The starting design was an 87-residue minibinder directed at large ribosomal subunit protein uL29m from rosids, whose sequence here may represent a single domain.

Target: MISISYEKNMLMTQRQMLNAQNLRFPNPERLPKVRKSMCRIKHVLTERAIEEPDSRRSAEMKRMINAL

Starting design: MLTKQWLRRLIRVIRKLKRKKPKYRKALERIEIITRFALFLVEIEEELEREPGASSREERRLVRETLQELLELIFHGHGIVMVIKNQ

Structure prediction before any mutation:
């Protein structure tokens, strides 16, 4: 289970409001650490999608992976 | 779970704003795509927790770390969505 730290959430919200006045959402591919994590996770999830026995769910997983 | 609930609610807001504010559609789509992927990863993490032996320690760590990074981006995206909503 993933939980978001309440303190971290509050601090990020303040930062987000200050940056949002410029209406800038960074491209994830321009953040090297995020891009690297995304590349690695896409590989792992592709293997799981191939192994998924429900063909409809498998196709949905592949679609989600490829939308990035 | 509060994380999934919050992500789904953000997606609904973004979808409404894409129709109302076509000027910002491109930025809203980027935020929506990342948010939907984070929701997908939350579901994957729940599956891995239910069957711990079906995944390696490294795989579980990668999912958790990637989701943490995406959630930080999504908090930034949420701020942008709220600014757009109020214009």
């Amino acid at each position: 289970m993933i939980s978001i730290s309440y303190e971290k959430n509050m601090l990020m919200t303040q930062r987000q409001m200050l940056n949002a006045q410029n209406l800038r959402f960074p491209n994830p591919e321009r953040l090297p650490k995020v891009r690297k994590s995304m590349c690695r996770i896409k590989h792992v999830l592709t293997e799981r999608a191939i192994e998924e026995p429900d063909s409809r769910r498998s196709a949905e997983m592949k679609r989600m992976i490829n939308a990035l | 779970m509060l994380t999934k609930q919050w992500l789904r609610r953000l997606i609904r807001v973004i979808r409404k704003l894409k129709r109302k504010k076509p000027k910002y559609r491109k930025a809203l789509e980027r935020i929506e795509i990342i948010t939907r992927f984070a929701l997908f990863l939350v579901e994957i993490e729940e599956e891995l927790e239910r069957e711990p032996g079906a995944s390696s320690r490294e795989e579980r760590r990668l999912v958790r770390e990637t989701l943490q990074e995406l959630l930080e981006l999504i908090f930034h995206g949420h701020g942008i969505v709220m600014v757009i909503k109020n214009q």

The binder sat on the target mainly through its second and third helices. Binder F37, F40, L62, V63 and T66 covered a largely nonpolar helical surface that included target M38, I41, L45, M61 and M64. Binder R30, I31, I34, L73, H76 and I80 gathered around F25 in a target loop, while binder E47 and E59 formed salt bridges with target R57 and R48, respectively.

All structures and binding outcomes came from computation, and none was measured. Each mutant was built from and compared with the reference, the best design up to that point.

## Mutant 1: E72D

E72D scored below the reference. Binder E72, in helix 3, had no steady target contact, and aspartate kept its charge on a shorter side chain. The mutant could not be placed confidently on the target, and the contacts did not explain why.

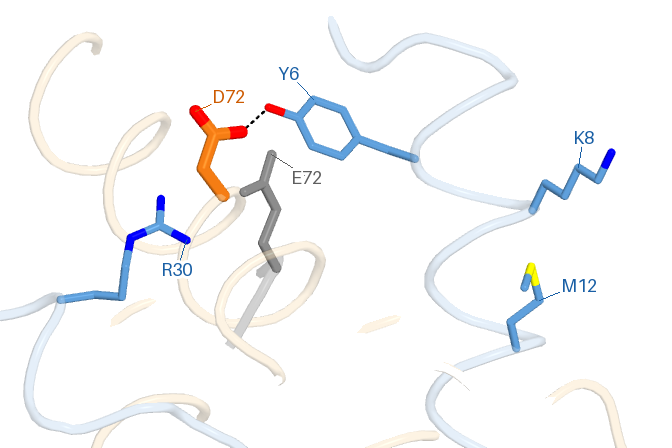
E72D near target Y6, K8, M12 and R30, with the old side chain in gray, the new one in orange and target residues in blue. Dashes in these pictures mark polar contacts in a single prediction; only those that persist from model to model count as bonds in the text.

## Mutant 2: Y24E and E69F

Y24E with E69F was predicted to bind more weakly. Binder loop residue Y24 had rested on target L23, while E69 in helix 3 had touched target K33 and hydrogen-bonded to S37. No reliable binding mode emerged. Either the charge beside a leucine or the loss of the hydrogen bond could have been responsible.

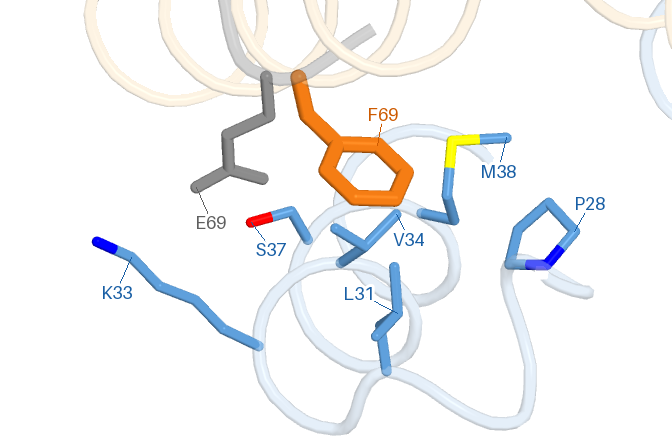
E69F laid onto the earlier pose, near target K33, V34, S37 and M38.

## Mutant 3: I31L

The calculation disfavored I31L. Binder I31, in helix 2, had lain against target F25. Leucine is equally large but branches differently, so side-chain shape may have mattered, although the mutant's placement was too uncertain to confirm this.

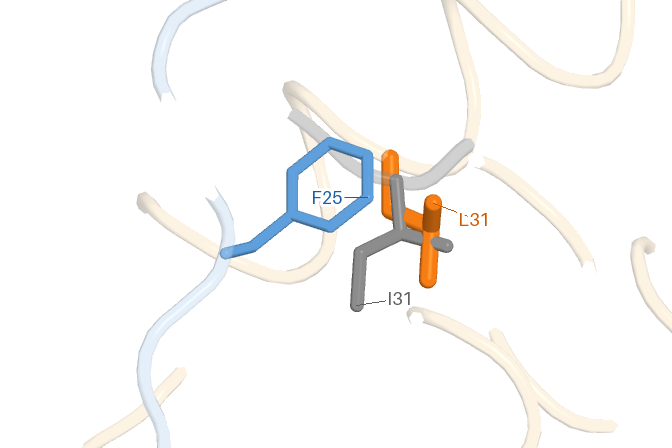
I31L laid onto the earlier pose, beside target F25.

## Mutant 4: L67P and G79E

L67P and G79E together were predicted to destabilize the complex. Neither helix 3 position had held a steady target contact, and the mutant had no dependable pose. Proline interrupts helical backbone hydrogen bonding and may have distorted the binder, but its effect was not separated from that of the added charge.

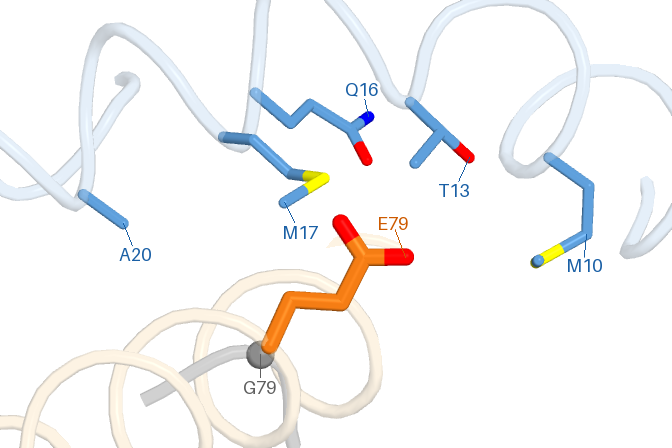
G79E near target M10, T13, Q16, M17 and A20.

## Mutant 5: G77A and V83G

The G77A, V83G mutant scored below the reference. In binder helix 3, G77 had only grazed target F25, whereas V83 had packed against target L23. Alanine could have crowded the first site, and glycine removed the nonpolar side chain from the second. The uncertain model could not distinguish these possibilities.

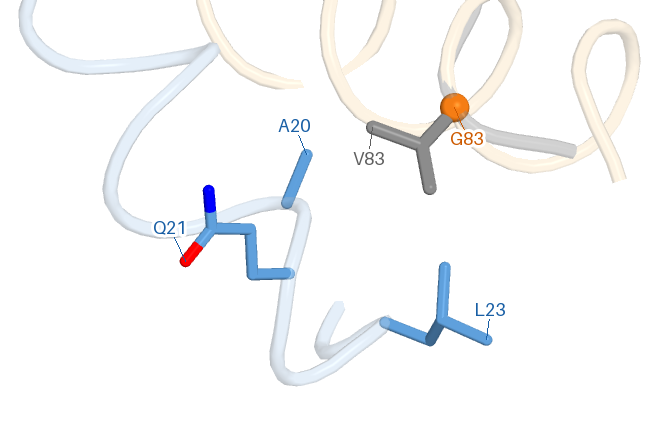
V83G laid onto the earlier pose, near target A20, Q21 and L23.

## Mutant 6: L62T and V63S

Weaker binding was predicted for L62T with V63S. Both helix 3 residues had contacted target I41, and L62 had also met target R40. The mutant was not docked with confidence. Smaller, hydroxyl-bearing side chains probably covered the target isoleucine less well.

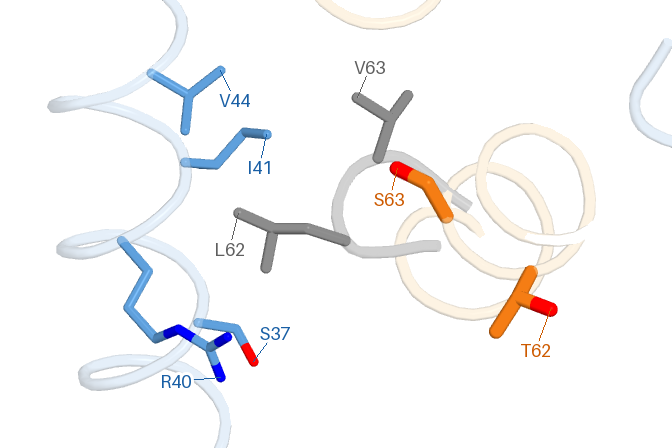
L62T and V63S laid onto the earlier pose, near target S37, R40, I41 and V44.

## Mutant 7: R30L and F40E

R30L combined with F40E was disfavored by the calculation. In binder helix 2, R30 had leaned on target F25, and F40 had sat among target L45, M61 and M64. The new arrangement was unresolved. A carboxylate in that nonpolar patch was a plausible liability, though R30L may also have contributed.

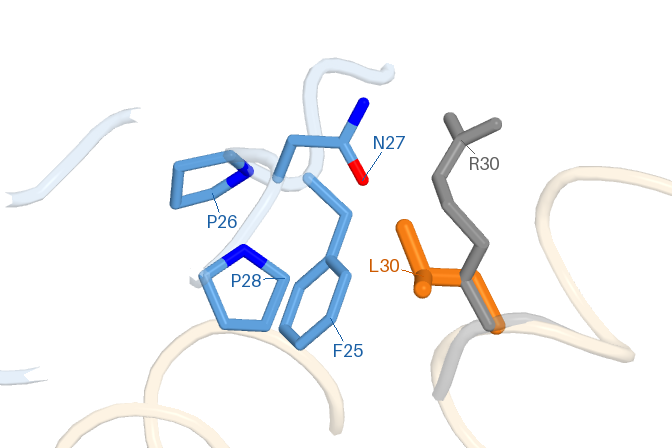
R30L laid onto the earlier pose, near target F25, P26, N27 and P28.

## Mutant 8: F40V and H76L

The pair F40V and H76L was predicted to destabilize the complex, and yielded no trustworthy pose. Valine offered less reach than binder F40 toward target L45, M61 and M64. Leucine could not reproduce the hydrogen bond from binder H76 to the backbone of target R24, beside its contacts with F25 and P26. Both replacements of F40 were consistent with a need for nonpolar bulk, but neither was tested alone.

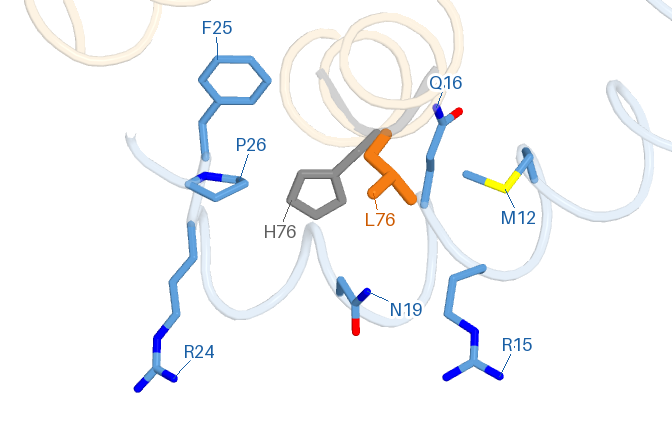
H76L laid onto the earlier pose, near target Q16, N19, R24, F25 and P26.

## Mutant 9: L41F and S55T

L41F with S55T scored below the reference. Binder L41, in helix 2, had only brushed target I41 and L45, and loop residue S55 had scarcely reached target R48. Both substitutions added bulk, but the mutant's position remained uncertain, and these marginal contacts offered no clear explanation.

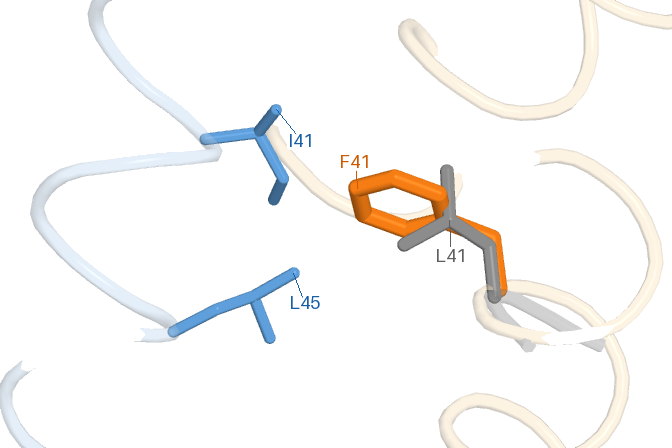
L41F laid onto the earlier pose, beside target I41 and L45.

## Mutant 10: I44V and E47F

I44V with E47F was predicted to bind far more tightly, and this mutant became the reference. In binder helix 2, position 47 exchanged a salt bridge with target R57 for packing against target E60, M61 and M64. Binder V44 retained the isoleucine's contact with target L45 and added M64.

The pose shifted. Binder F40 gained target M38 and L68 but left M61, binder L41 gained M38, and binder F37 left target I41 and L45. Burying an aromatic ring against the methionines was probably worth more than the salt bridge, although this mutant alone could not apportion the gain.

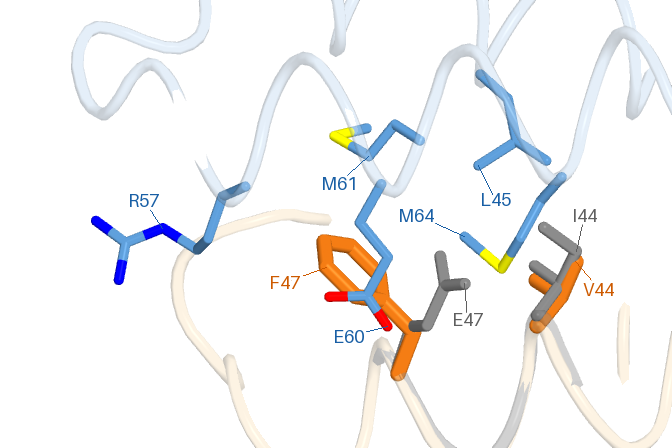
E47F and I44V, with the old binder laid onto the new pose, near target L45, R57, E60, M61 and M64.

## Mutant 11: F47E

F47E scored far below the reference. Restoring glutamate removed the ring that had lain on target E60, M61 and M64, and the binder no longer had a confident placement. Because binder V44 was still present, the reversion pointed to F47 as essential to the preceding gain.

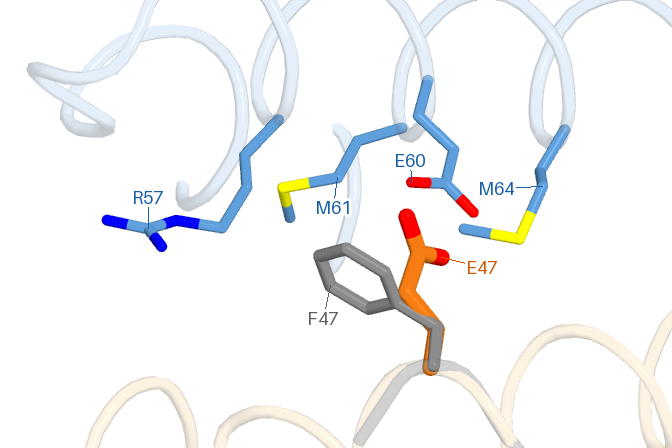
F47E laid onto the earlier pose, near target R57, E60, M61 and M64.

## Mutant 12: S55F

S55F was predicted to stabilize the complex and was carried forward. Serine in the binder loop between helices 2 and 3 had hardly touched target R48, whereas phenylalanine packed against target V44, L45 and R48. The ring probably covered nonpolar surface beyond the reach of serine or threonine, including the arginine's hydrocarbon stem.

The binder also moved, bringing its W6, R9 and L10 against target M10, Q14 and M17, respectively. Contacts lost included binder I31 with target F25 and binder H76 with target Q16.

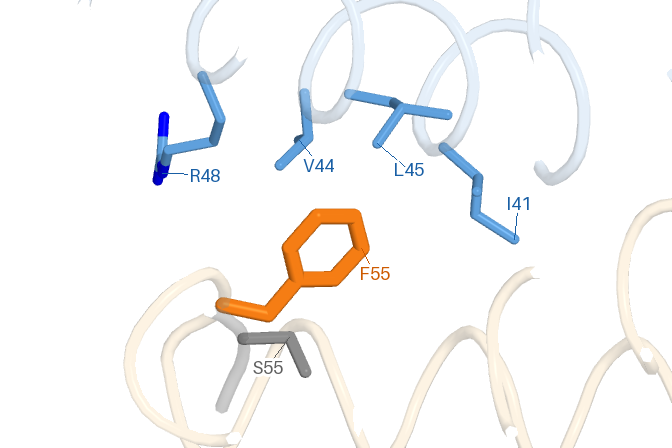
S55F beside target I41, V44, L45 and R48.

## Mutant 13: F37L and E59T

The calculation disfavored F37L with E59T. At binder position 37, leucine kept the contact with target M38 but lost L68. At position 59, threonine still touched target V44 but could not form the salt bridge with R48. New contacts elsewhere, including binder F55 with target M61, apparently did not compensate, and either substitution could have caused the decline.

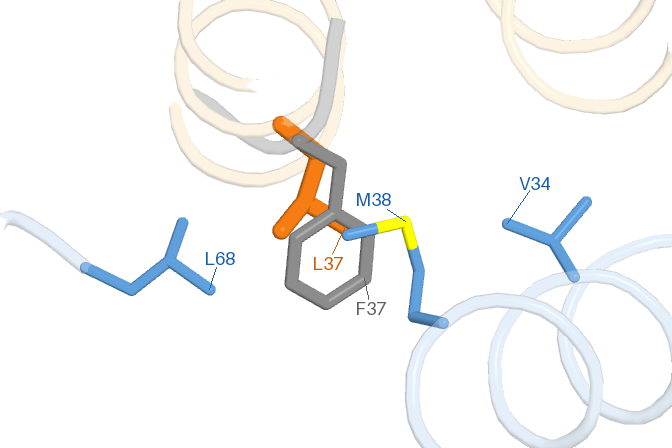
F37L near target V34, M38 and L68.

## Mutant 14: F47E and F55G

Much weaker binding was predicted for F47E with F55G. The mutant lacked both the ring on target E60, M61 and M64 and the ring on target V44, L45 and R48, and no credible pose was found. F47E alone had already been strongly disfavored, so the added cost of glycine was unknown.

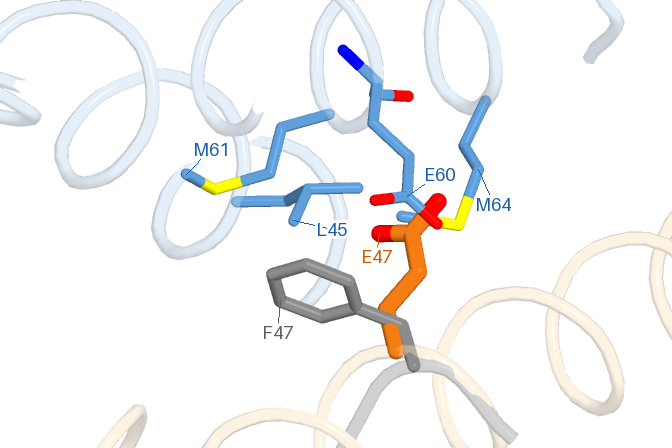
F47E laid onto the earlier pose, near target L45, E60, M61 and M64.

## Mutant 15: L2Y and Y24M

L2Y with Y24M scored about level with the reference and was not retained. Binder L2 had been just within reach of target E7, and tyrosine instead rested on target S3. Binder Y24 had contacted target Q21, N22 and L23 and hydrogen-bonded to the Q21 backbone, while methionine kept only L23. These loop contacts were either dispensable or offset by gains such as a hydrogen bond from binder K21 to the backbone of target L18.

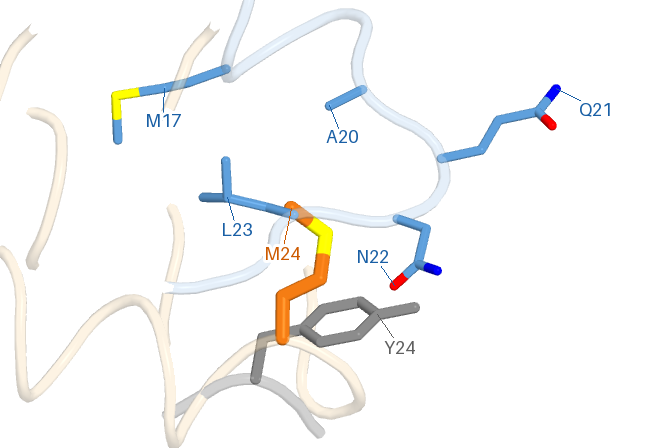
Y24M near target A20, Q21, N22 and L23.

## Mutant 16: E51H and H76E

E51H with H76E was favored by the calculation and became the reference. Binder loop residue E51 had packed against target R57, and histidine kept that contact while adding a hydrogen bond. Binder H76 no longer had a steady partner in the reference, whereas glutamate there lay against target F25.

In the shifted pose, binder R30, I31 and F37 gained target P26, F25 and V34, respectively, while the contacts of binder W6, R9 and L10 gained in mutant 12 disappeared. The hydrogen bond and renewed packing on the target loop may both have helped, but neither substitution was isolated.

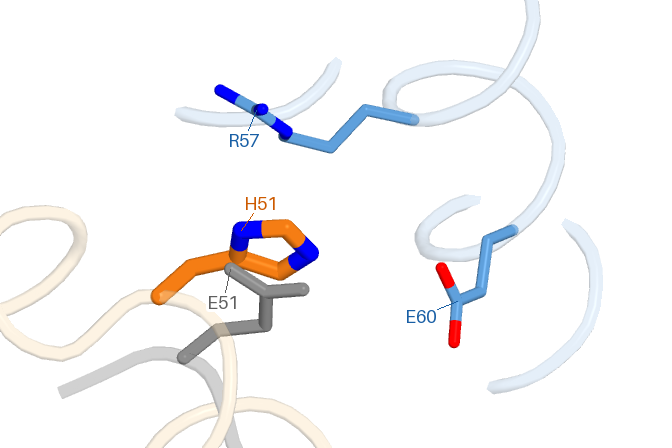
E51H beside target R57 and E60.

## Mutant 17: F47Q and V83K

F47Q with V83K was predicted to destabilize the complex greatly. Binder F47 had spanned target R57, E60, M61 and M64, but glutamine held only M64. Binder V83 had packed on target M17, whereas lysine found no steady partner. The pose shifted, breaking the salt bridge between binder R50 and target E60. The result fitted a preference for a nonpolar ring at position 47, though V83K may have shared the cost.

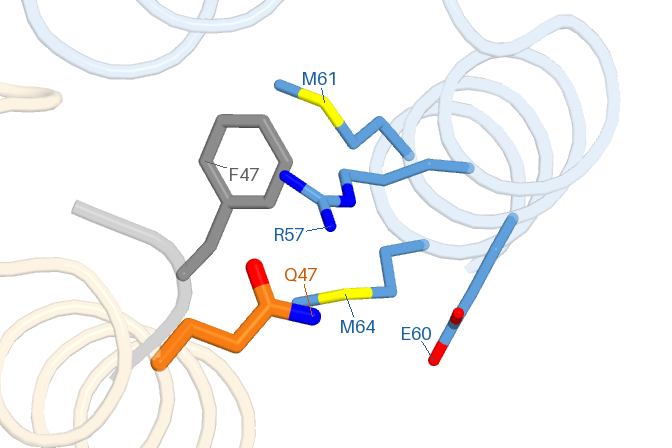
F47Q near target R57, E60, M61 and M64.

## The resulting design and the target's preferences

Mutant 16 was the best design overall, carrying I44V, E47F, E51H, S55F and H76E. It scored far above the starting design, and its interface was predicted with confidence.

Final design: MLTKQWLRRLIRVIRKLKRKKPKYRKALERIEIITRFALFLVEVEEFLERHPGAFSREERRLVRETLQELLELIFEGHGIVMVIKNQ

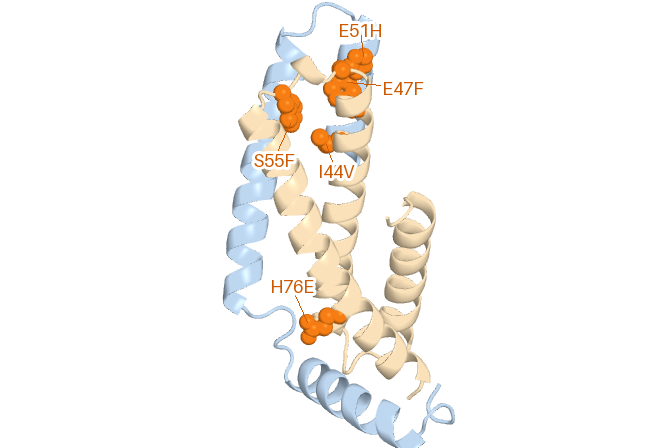
The whole final complex, with the target in pale blue, the binder in pale orange and side chains that differ from the start as orange spheres.

The predictions favored broad nonpolar coverage of the target's helical surface. The clearest preferences were for phenylalanine at binder position 47, against target M61 and M64, and at position 55, against target V44, L45 and R48. Binder F37 and F40 extended this coverage over target M38 and L68, and binder L62 and V63 covered target I41, although these positions were tested only in paired substitutions. At the target loop, the favored design kept binder I31 and I34 against F25.

Polar partners bordered this core in the final model. Binder E59 paired with target R48, binder R50 with target E60, and binder E69 and E72 with target R30, while binder H51 hydrogen-bonded to target R57. Their individual contributions were not established.

The calculations argued most strongly against a charged or polar side chain at binder position 47, even one able to form a salt bridge. More tentatively, they disfavored shrinking the other nonpolar contact residues or making them polar, removing the charge opposite target R48, and placing proline within helix 3.